Interviewer: The target is a DUF2853 domain-containing protein: MTDYLADVKKYDAAADEAVVGKIVKHLGIALRNRDSSLVSASDPEELARVKASWCGKKLGVTDDSADKAIATVAKAMAADRSKSRVTFYYLVAKELGKLQSL

The starting nanobody, numbered sequentially along its chain, is: EVQLLESGGGEVQPGGSLRLSCAASGFDIDDYFMSWYRQAPGKQREWVSTIDIFGSTYYAESVKGRFTISRDNAKNTLYLQMSSLRAEDTAVYYCAKAESAFELGDLSDVDYWGQGTLVTVKP

Co-folded model of the target and the binder:
């Protein structure tokens, strides 16, 4: 928990611990796998999963604003070679204006 | 409406094999933590196996190397391939759906249970 919040705060210093905690709970035991805990922003299949599952099914956003949000976050995190899935999901939700719906 | 329908149970000799199926409707199984649990007569329901949202699989120590959990997203069906069955595997086997699974085997995480399918391994 603490490590995830600290990583999110590198990109949003105002990040709410409760919101980050909800994302951690959503990902659950998958975070125990190194590959599942990271996002490869160069992998189109992984980004399609973020769009279909996180944006579409969890956040209720199925249109091209989800594609735009994902691209924006991938660019914002470009310097991070090991992109945390928690942080990626947080920033996509923020970009879509959906943090409060979590 | 969420529905989970198990099938494939039956009687089998020790060392035998069975494949359990759990047909799901009302949701896509690859969006959730899908698990198998079992309950032997007179015992508490115990965790057997989980497949997470990314397809990684987890097993109770008592079944490792003998059981394989899998899913077919096109058929929306969860499977448990059981091999090298033993008398202590006799139980009702339940399919379980969870939106979140922070700890493996936490019954309070389960959102929906199937009705169960009986597996009997003869002495």
């Amino acid at each position: 928990m603490t490590d995830y919040l600290a990583d999110v705060k590198k990109y949003d210093a105002a990040a709410d611990e409760a919101v980050v905690g909800k994302i951690v709970k959503h990902l659950g035991i998958a975070l125990r796998n190194r590959d599942s805990s990271l996002v490869s922003a160069s992998d189109p299949e992984e980004l399609a999963r973020v769009k279909a599952s996180w944006c579409g099914k969890k956040l209720g956003v199925t249109d091209d604003s989800a594609d735009k949000a994902i691209a924006t976050v991938a660019k914002a995190m470009a310097a991070d070679r090991s992109k945390s899935r928690v942080t990626f999901y947080y920033l996509v939700a923020k970009e879509l204006g959906k943090l409060q719906s979590l | 409406e969420v529905q989970l329908l198990e099938s494939g149970g039956g009687e089998v000799q020790p060392g035998g094999s069975l494949r359990l199926s759990c047909a799901a409707s009302g949701f896509d199984i690859d969006d959730y933590f899908m698990s198998w649990y079992r309950q032997a007569p007179g015992k508490q329901r115990e965790w057997v196996s989980t497949i997470d949202i990314f397809g990684s699989t987890y097993y109770a120590e008592s079944v490792k190397g003998r059981f394989t959990i899998s899913r077919d997203n096109a058929k929306n069906t969860l499977y448990l391939q059981m091999s090298s069955l033993r008398a202590e595997d006799t139980a009702v086997y339940y399919c379980a759906k969870a939106e979140s699974a922070f700890e493996l085997g936490d019954l309070s995480d389960v959102d929906y249970w199937g009705q169960g399918t009986l597996v009997t391994v003869k002495p």

Designer: All structures and binding effects here come from a prediction model, not from laboratory measurement.

Interviewer: The binder's Ser56, in CDR2, hydrogen-bonds to target Asn33. What's the binding verdict on Ser56→Asn?

Designer: Favorable: stronger predicted binding, so this becomes the reference, the design that substitutions build on and are compared with. Asn56 rests against Asn33 and hydrogen-bonds to target Ser36, probably thanks to its longer reach.

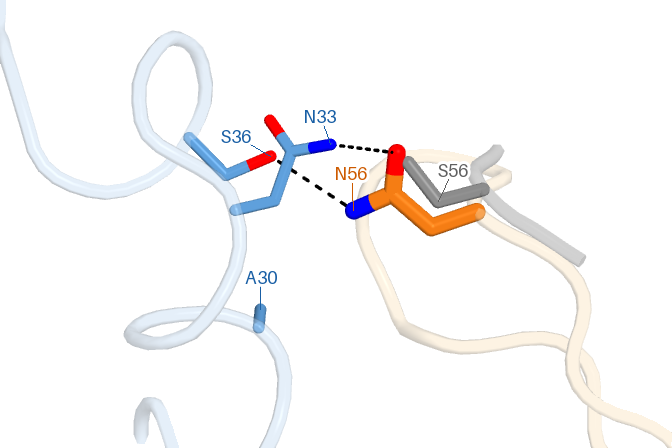
Ser56→Asn, with the old side chain gray, the new one orange, and target Ala30, Asn33 and Ser36 blue. Dashes in these pictures mark polar contacts in a single prediction; the text follows the consensus of the predictions, so the two can differ.

Interviewer: Glu99, in CDR3, forms a salt bridge with target Lys58. Does Glu99→Trp enhance binding?

Designer: No, it reduces predicted binding. Tryptophan lies against target His26 and Lys58, but that apparently cannot replace the charge pairing.

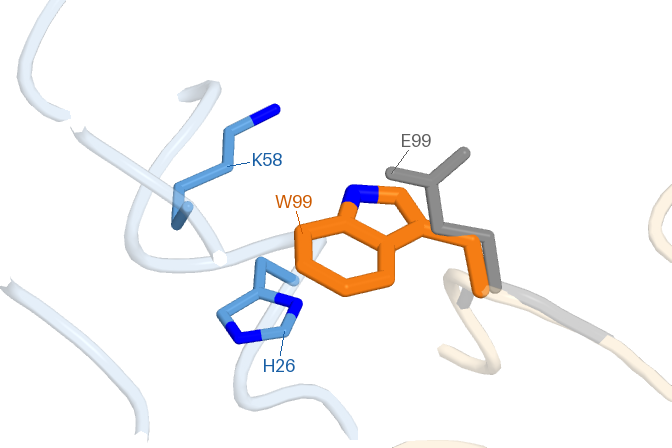
Glu99→Trp beside target His26 and Lys58.

Interviewer: Tyr58, in CDR2, leans on target Ile29. What does Tyr58→Thr do to the strength of the complex?

Designer: It weakens the modelled complex greatly, leaving no reliable binding arrangement. Threonine may be too short to cover Ile29 as the ring does.

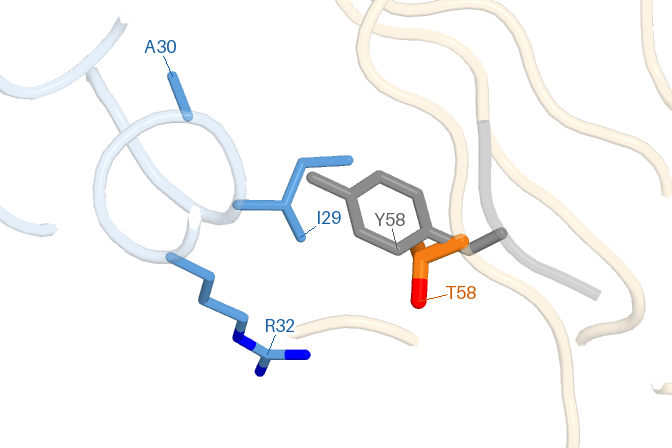
Tyr58→Thr with target Ile29, Ala30 and Arg32.

Interviewer: And the verdict on Tyr58→Ala, at the same Ile29 contact?

Designer: Unfavorable: weaker computed binding. Alanine only grazes Ile29, neighboring contacts shift, and the binder's Ala101 loses its backbone hydrogen bond to that residue. The ring likely helps seat Ile29, though the contacts don't explain why alanine costs less than threonine.

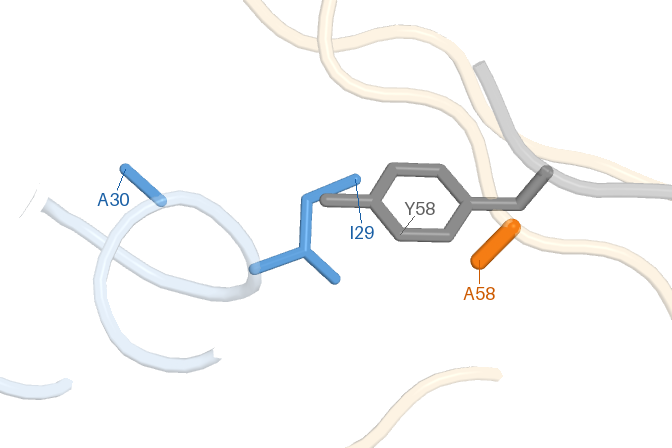
Tyr58→Ala with target Ile29 and Ala30.

Interviewer: The binder's Asn56 touches target Asn33 and bonds to Ser36. Does Asn56→Leu enhance binding?

Designer: No, predicted binding falls sharply, and the binder's placement becomes uncertain. Leucine is similar in size but has no hydrogen-bonding side chain, which probably suits this polar patch poorly.

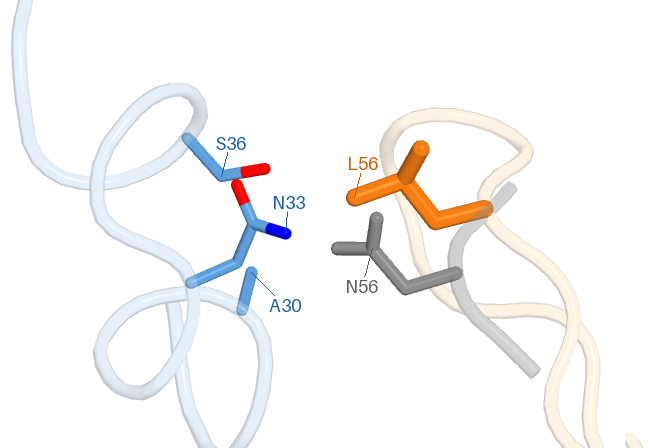
Asn56→Leu near target Ala30, Asn33 and Ser36.

Interviewer: What does Asn56→Gly, removing that side chain, do to the complex?

Designer: It is predicted to weaken it. Glycine keeps no consistent contact with the target, so the loss plausibly reflects the missing amide.

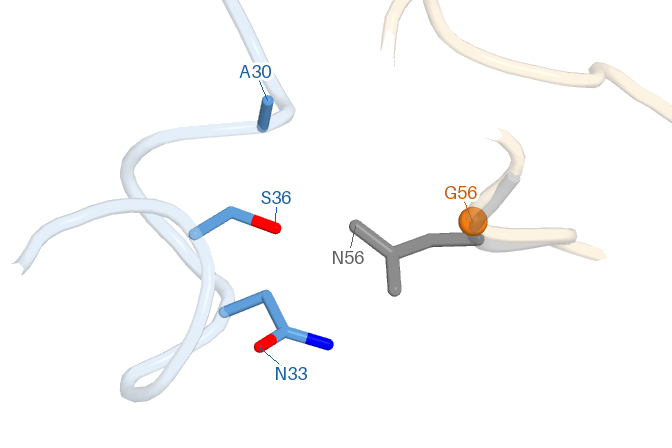
Asn56→Gly near target Ala30, Asn33 and Ser36.

Interviewer: Phe33, in CDR1, sits against target Ile29. What's the verdict on Phe33→Tyr?

Designer: Unfavorable: binding is expected to weaken. Tyrosine keeps that contact and adds hydrogen bonds to the backbone of target His26 and Leu27, so the contacts don't explain the loss. Perhaps stripping water from the hydroxyl costs more than those bonds repay.

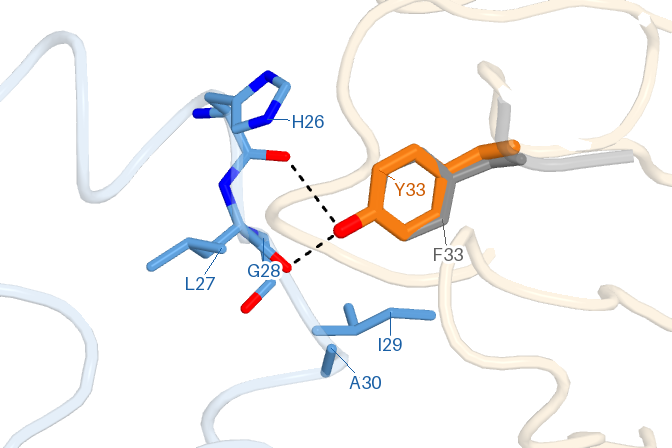
Phe33→Tyr with target His26, Leu27 and Ile29.

Interviewer: Does Asn56→Tyr, at the contact with target Asn33 and Ser36, improve binding?

Designer: No, it greatly reduces modelled binding, and no dependable docking emerges. The ring is probably too bulky for a site that accommodates asparagine.

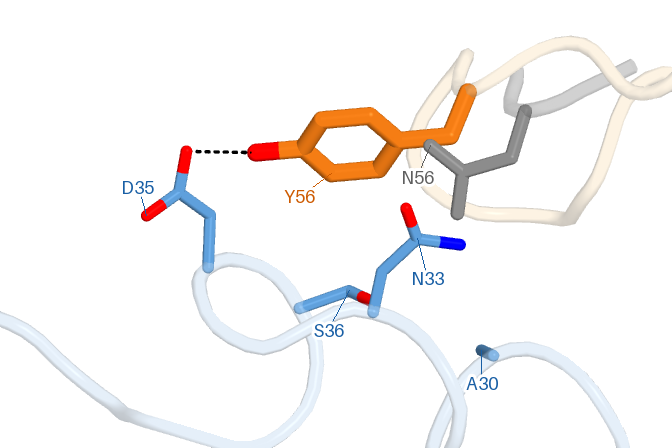
Asn56→Tyr among target Ala30, Asn33, Asp35 and Ser36.

Interviewer: Phe54, in CDR2, nestles among target Leu27, Ala30, Ser36, Arg49 and Arg85. How does Phe54→Tyr affect the complex's strength?

Designer: It weakens it severely in the prediction, with no trustworthy geometry to inspect. My inference is that this pocket has little room for an added hydroxyl.

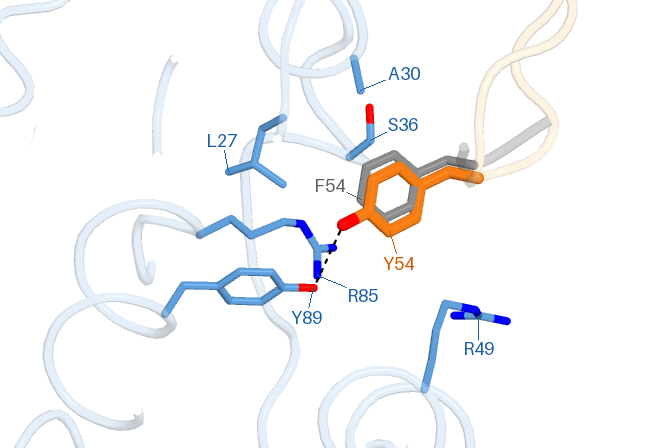
Phe54→Tyr among target Leu27, Ala30, Ser36, Arg49, Arg85 and Tyr89.

Interviewer: What's the verdict on Tyr58→Phe, which removes the hydroxyl from the ring on target Ile29?

Designer: Unfavorable: weaker predicted binding. Phenylalanine still covers Ile29, which suggests that the hydroxyl contributes something beyond the ring's packing.

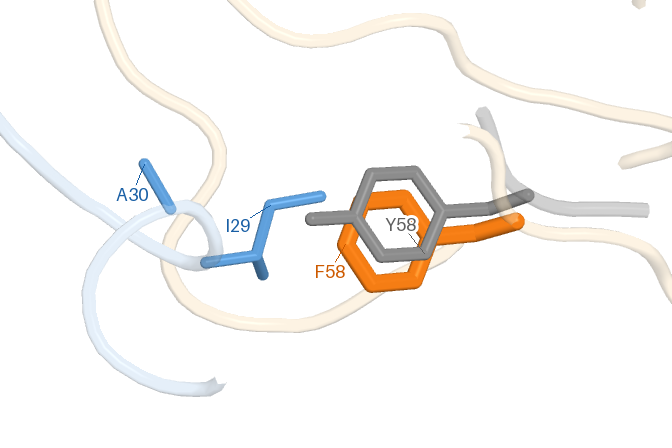
Tyr58→Phe beside target Ile29 and Ala30.

Interviewer: Does Tyr58→Ile, swapping that ring for a branched hydrocarbon, enhance binding?

Designer: No, computed binding drops steeply, and the binder finds no convincing position. Hydrophobicity alone seems insufficient. Isoleucine and threonine both branch next to the backbone, which may be why both fare worse than alanine.

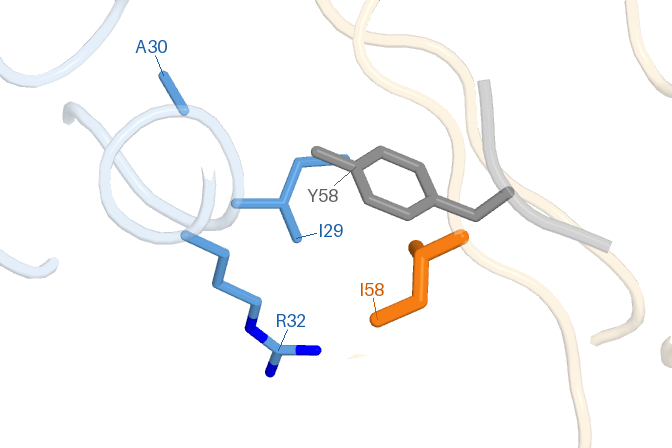
Tyr58→Ile with target Ile29, Ala30 and Arg32.

Interviewer: Back in the pocket around target Leu27 and Arg85, what does Phe54→Ser do to the complex?

Designer: It is predicted to weaken it greatly, and the contacts cannot be read reliably. Serine would presumably leave the pocket mostly empty. Together with the tyrosine result, that points to a closely fitted nonpolar ring.

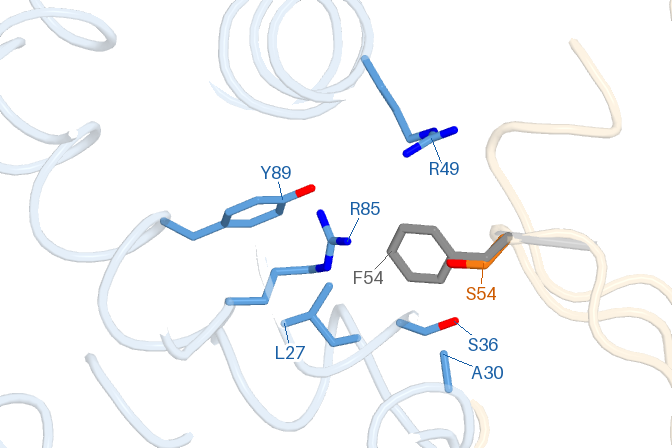
Phe54→Ser laid onto the reference's pose, with target Leu27, Ala30, Ser36, Arg49, Arg85 and Tyr89.

Interviewer: What's the verdict on Glu99→Tyr, at the salt bridge to target Lys58?

Designer: Unfavorable: weaker modelled binding. Tyrosine touches target Lys25 and His26 and hydrogen-bonds to His26 and Lys58, while the binder's Asp52 loses contact with target Ala30. As with tryptophan, the new contacts seem not to make up for the lost charge.

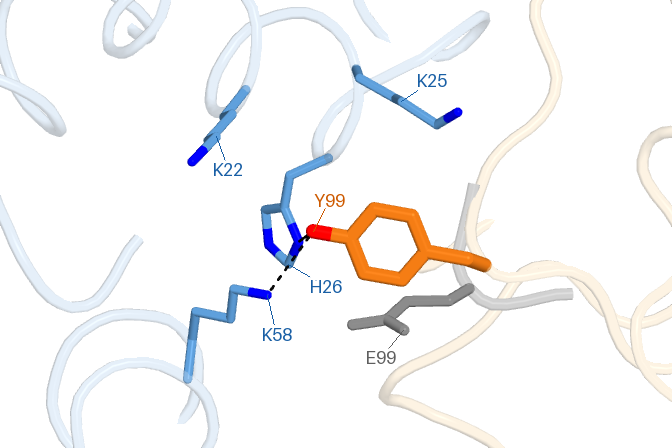
Glu99→Tyr with target Lys22, Lys25, His26 and Lys58.

Interviewer: Ile53, in CDR2, only brushes target His26 and Leu27. Does Ile53→Asn enhance binding?

Designer: No, it lowers expected binding. Asparagine just reaches the target's Ser53. Elsewhere, the binder's Tyr58 and Ser100 gain hydrogen bonds, while packing by Asp52 on target Ala30 and by Ser100 on target Lys25 disappears. Isoleucine may help shape the loop, but the contacts leave the cause unclear.

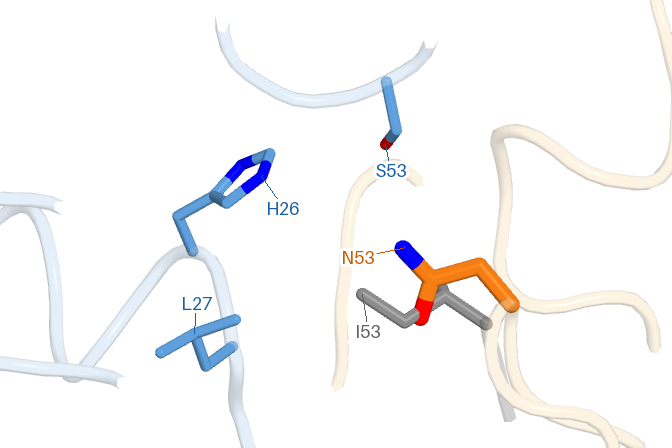
Ile53→Asn near target His26, Leu27 and Ser53.

Interviewer: Phe102, in CDR3, hydrogen-bonds through its backbone to target Arg32. What does Phe102→Thr do to the strength of the complex?

Designer: It strengthens the predicted complex and joins Asn56 in the reference. The backbone bond is unchanged, so the contacts offer no explanation. Possibly a smaller, more polar side chain suits a spot where the ring has no steady packing partner on the target.

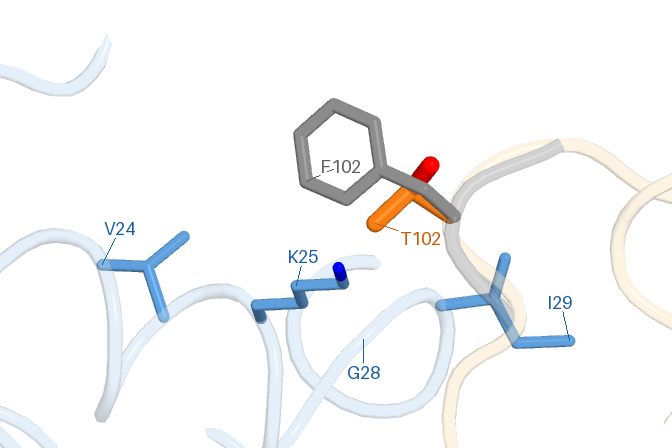
Phe102→Thr with target Val24, Lys25, Gly28 and Ile29.

Interviewer: Its CDR3 neighbor Ala101 shares a backbone-to-backbone hydrogen bond with target Ile29. What's the verdict on Ala101→Val?

Designer: Favorable: stronger computed binding, so this round's substitution also enters the reference. Valine keeps the bond and now presses against Ile29, probably extending the hydrophobic cover around it.

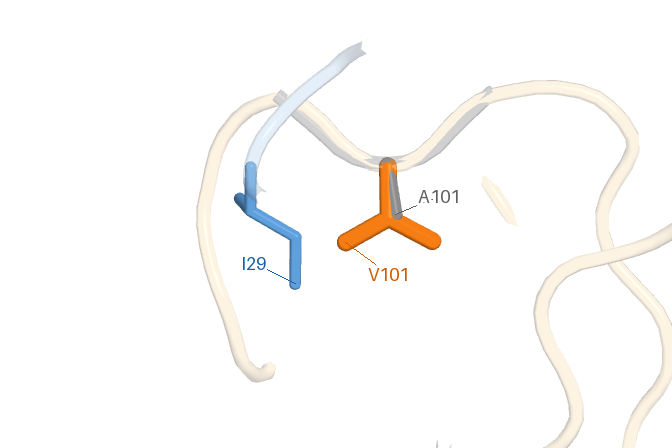
Ala101→Val beside target Ile29.

Interviewer: Asp52, in CDR2, rests on target Ala30. Does Asp52→Glu enhance binding?

Designer: No, it reduces predicted binding. Glutamate keeps both the charge and the Ala30 contact, so neither accounts for the loss. Its extra length may be awkward to accommodate.

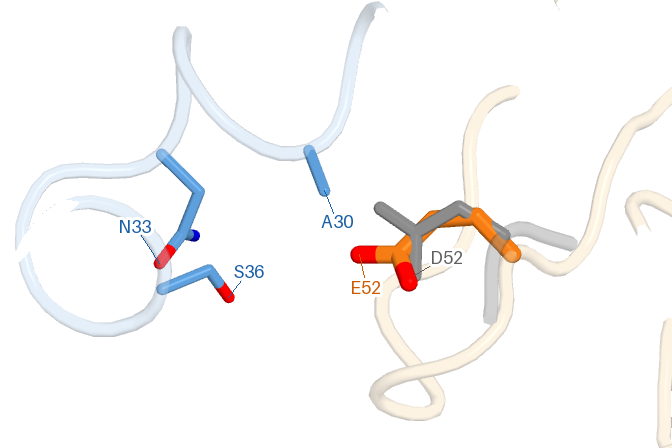
Asp52→Glu near target Ala30, Asn33 and Ser36.

Interviewer: Which design ranks highest across the rounds?

Designer: The one carrying Ser56→Asn/Ala101→Val/Phe102→Thr, with far stronger predicted binding than the start and a confidently modelled interface. Its sequence is: EVQLLESGGGEVQPGGSLRLSCAASGFDIDDYFMSWYRQAPGKQREWVSTIDIFGNTYYAESVKGRFTISRDNAKNTLYLQMSSLRAEDTAVYYCAKAESVTELGDLSDVDYWGQGTLVTVKP

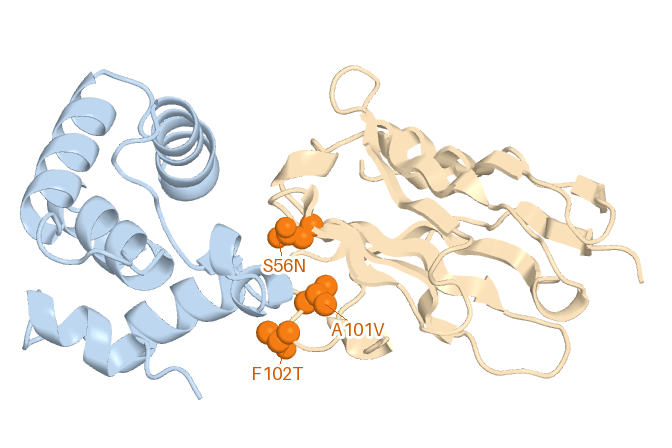
The whole final complex, with the target pale blue, the binder pale orange, and side chains that differ from the start as orange spheres.

Interviewer: What does this target want from a binder?

Designer: The predictions favor a hydrophobic collar around target Ile29, made of the binder's Phe33, Tyr58, Val101 and Leu104, with Phe54 filling the nearby pocket. In the final design, Tyr58 also hydrogen-bonds to target Asn33 and the Ile29 backbone, which may explain its edge over phenylalanine.

Around that core, they favor asparagine at binder position 56, reaching target Ser36, and threonine over phenylalanine at 102, whose backbone bonds to target Arg32. The binder's Asp30 and Asp31 pair with target Lys57, and its Ser100 bonds to the backbone of target Lys25, although these positions, like Leu104, go untested. Binder Asp52, Ile53 and Glu99 outrank their replacements, even though the Glu99 salt bridge is not among the final contacts.

The predictions argue most strongly against tyrosine or serine at binder position 54, leucine or tyrosine at 56, and threonine or isoleucine at 58. They also disfavor tyrosine at 33 and aromatic residues at 99, where extra contacts come with weaker modelled binding.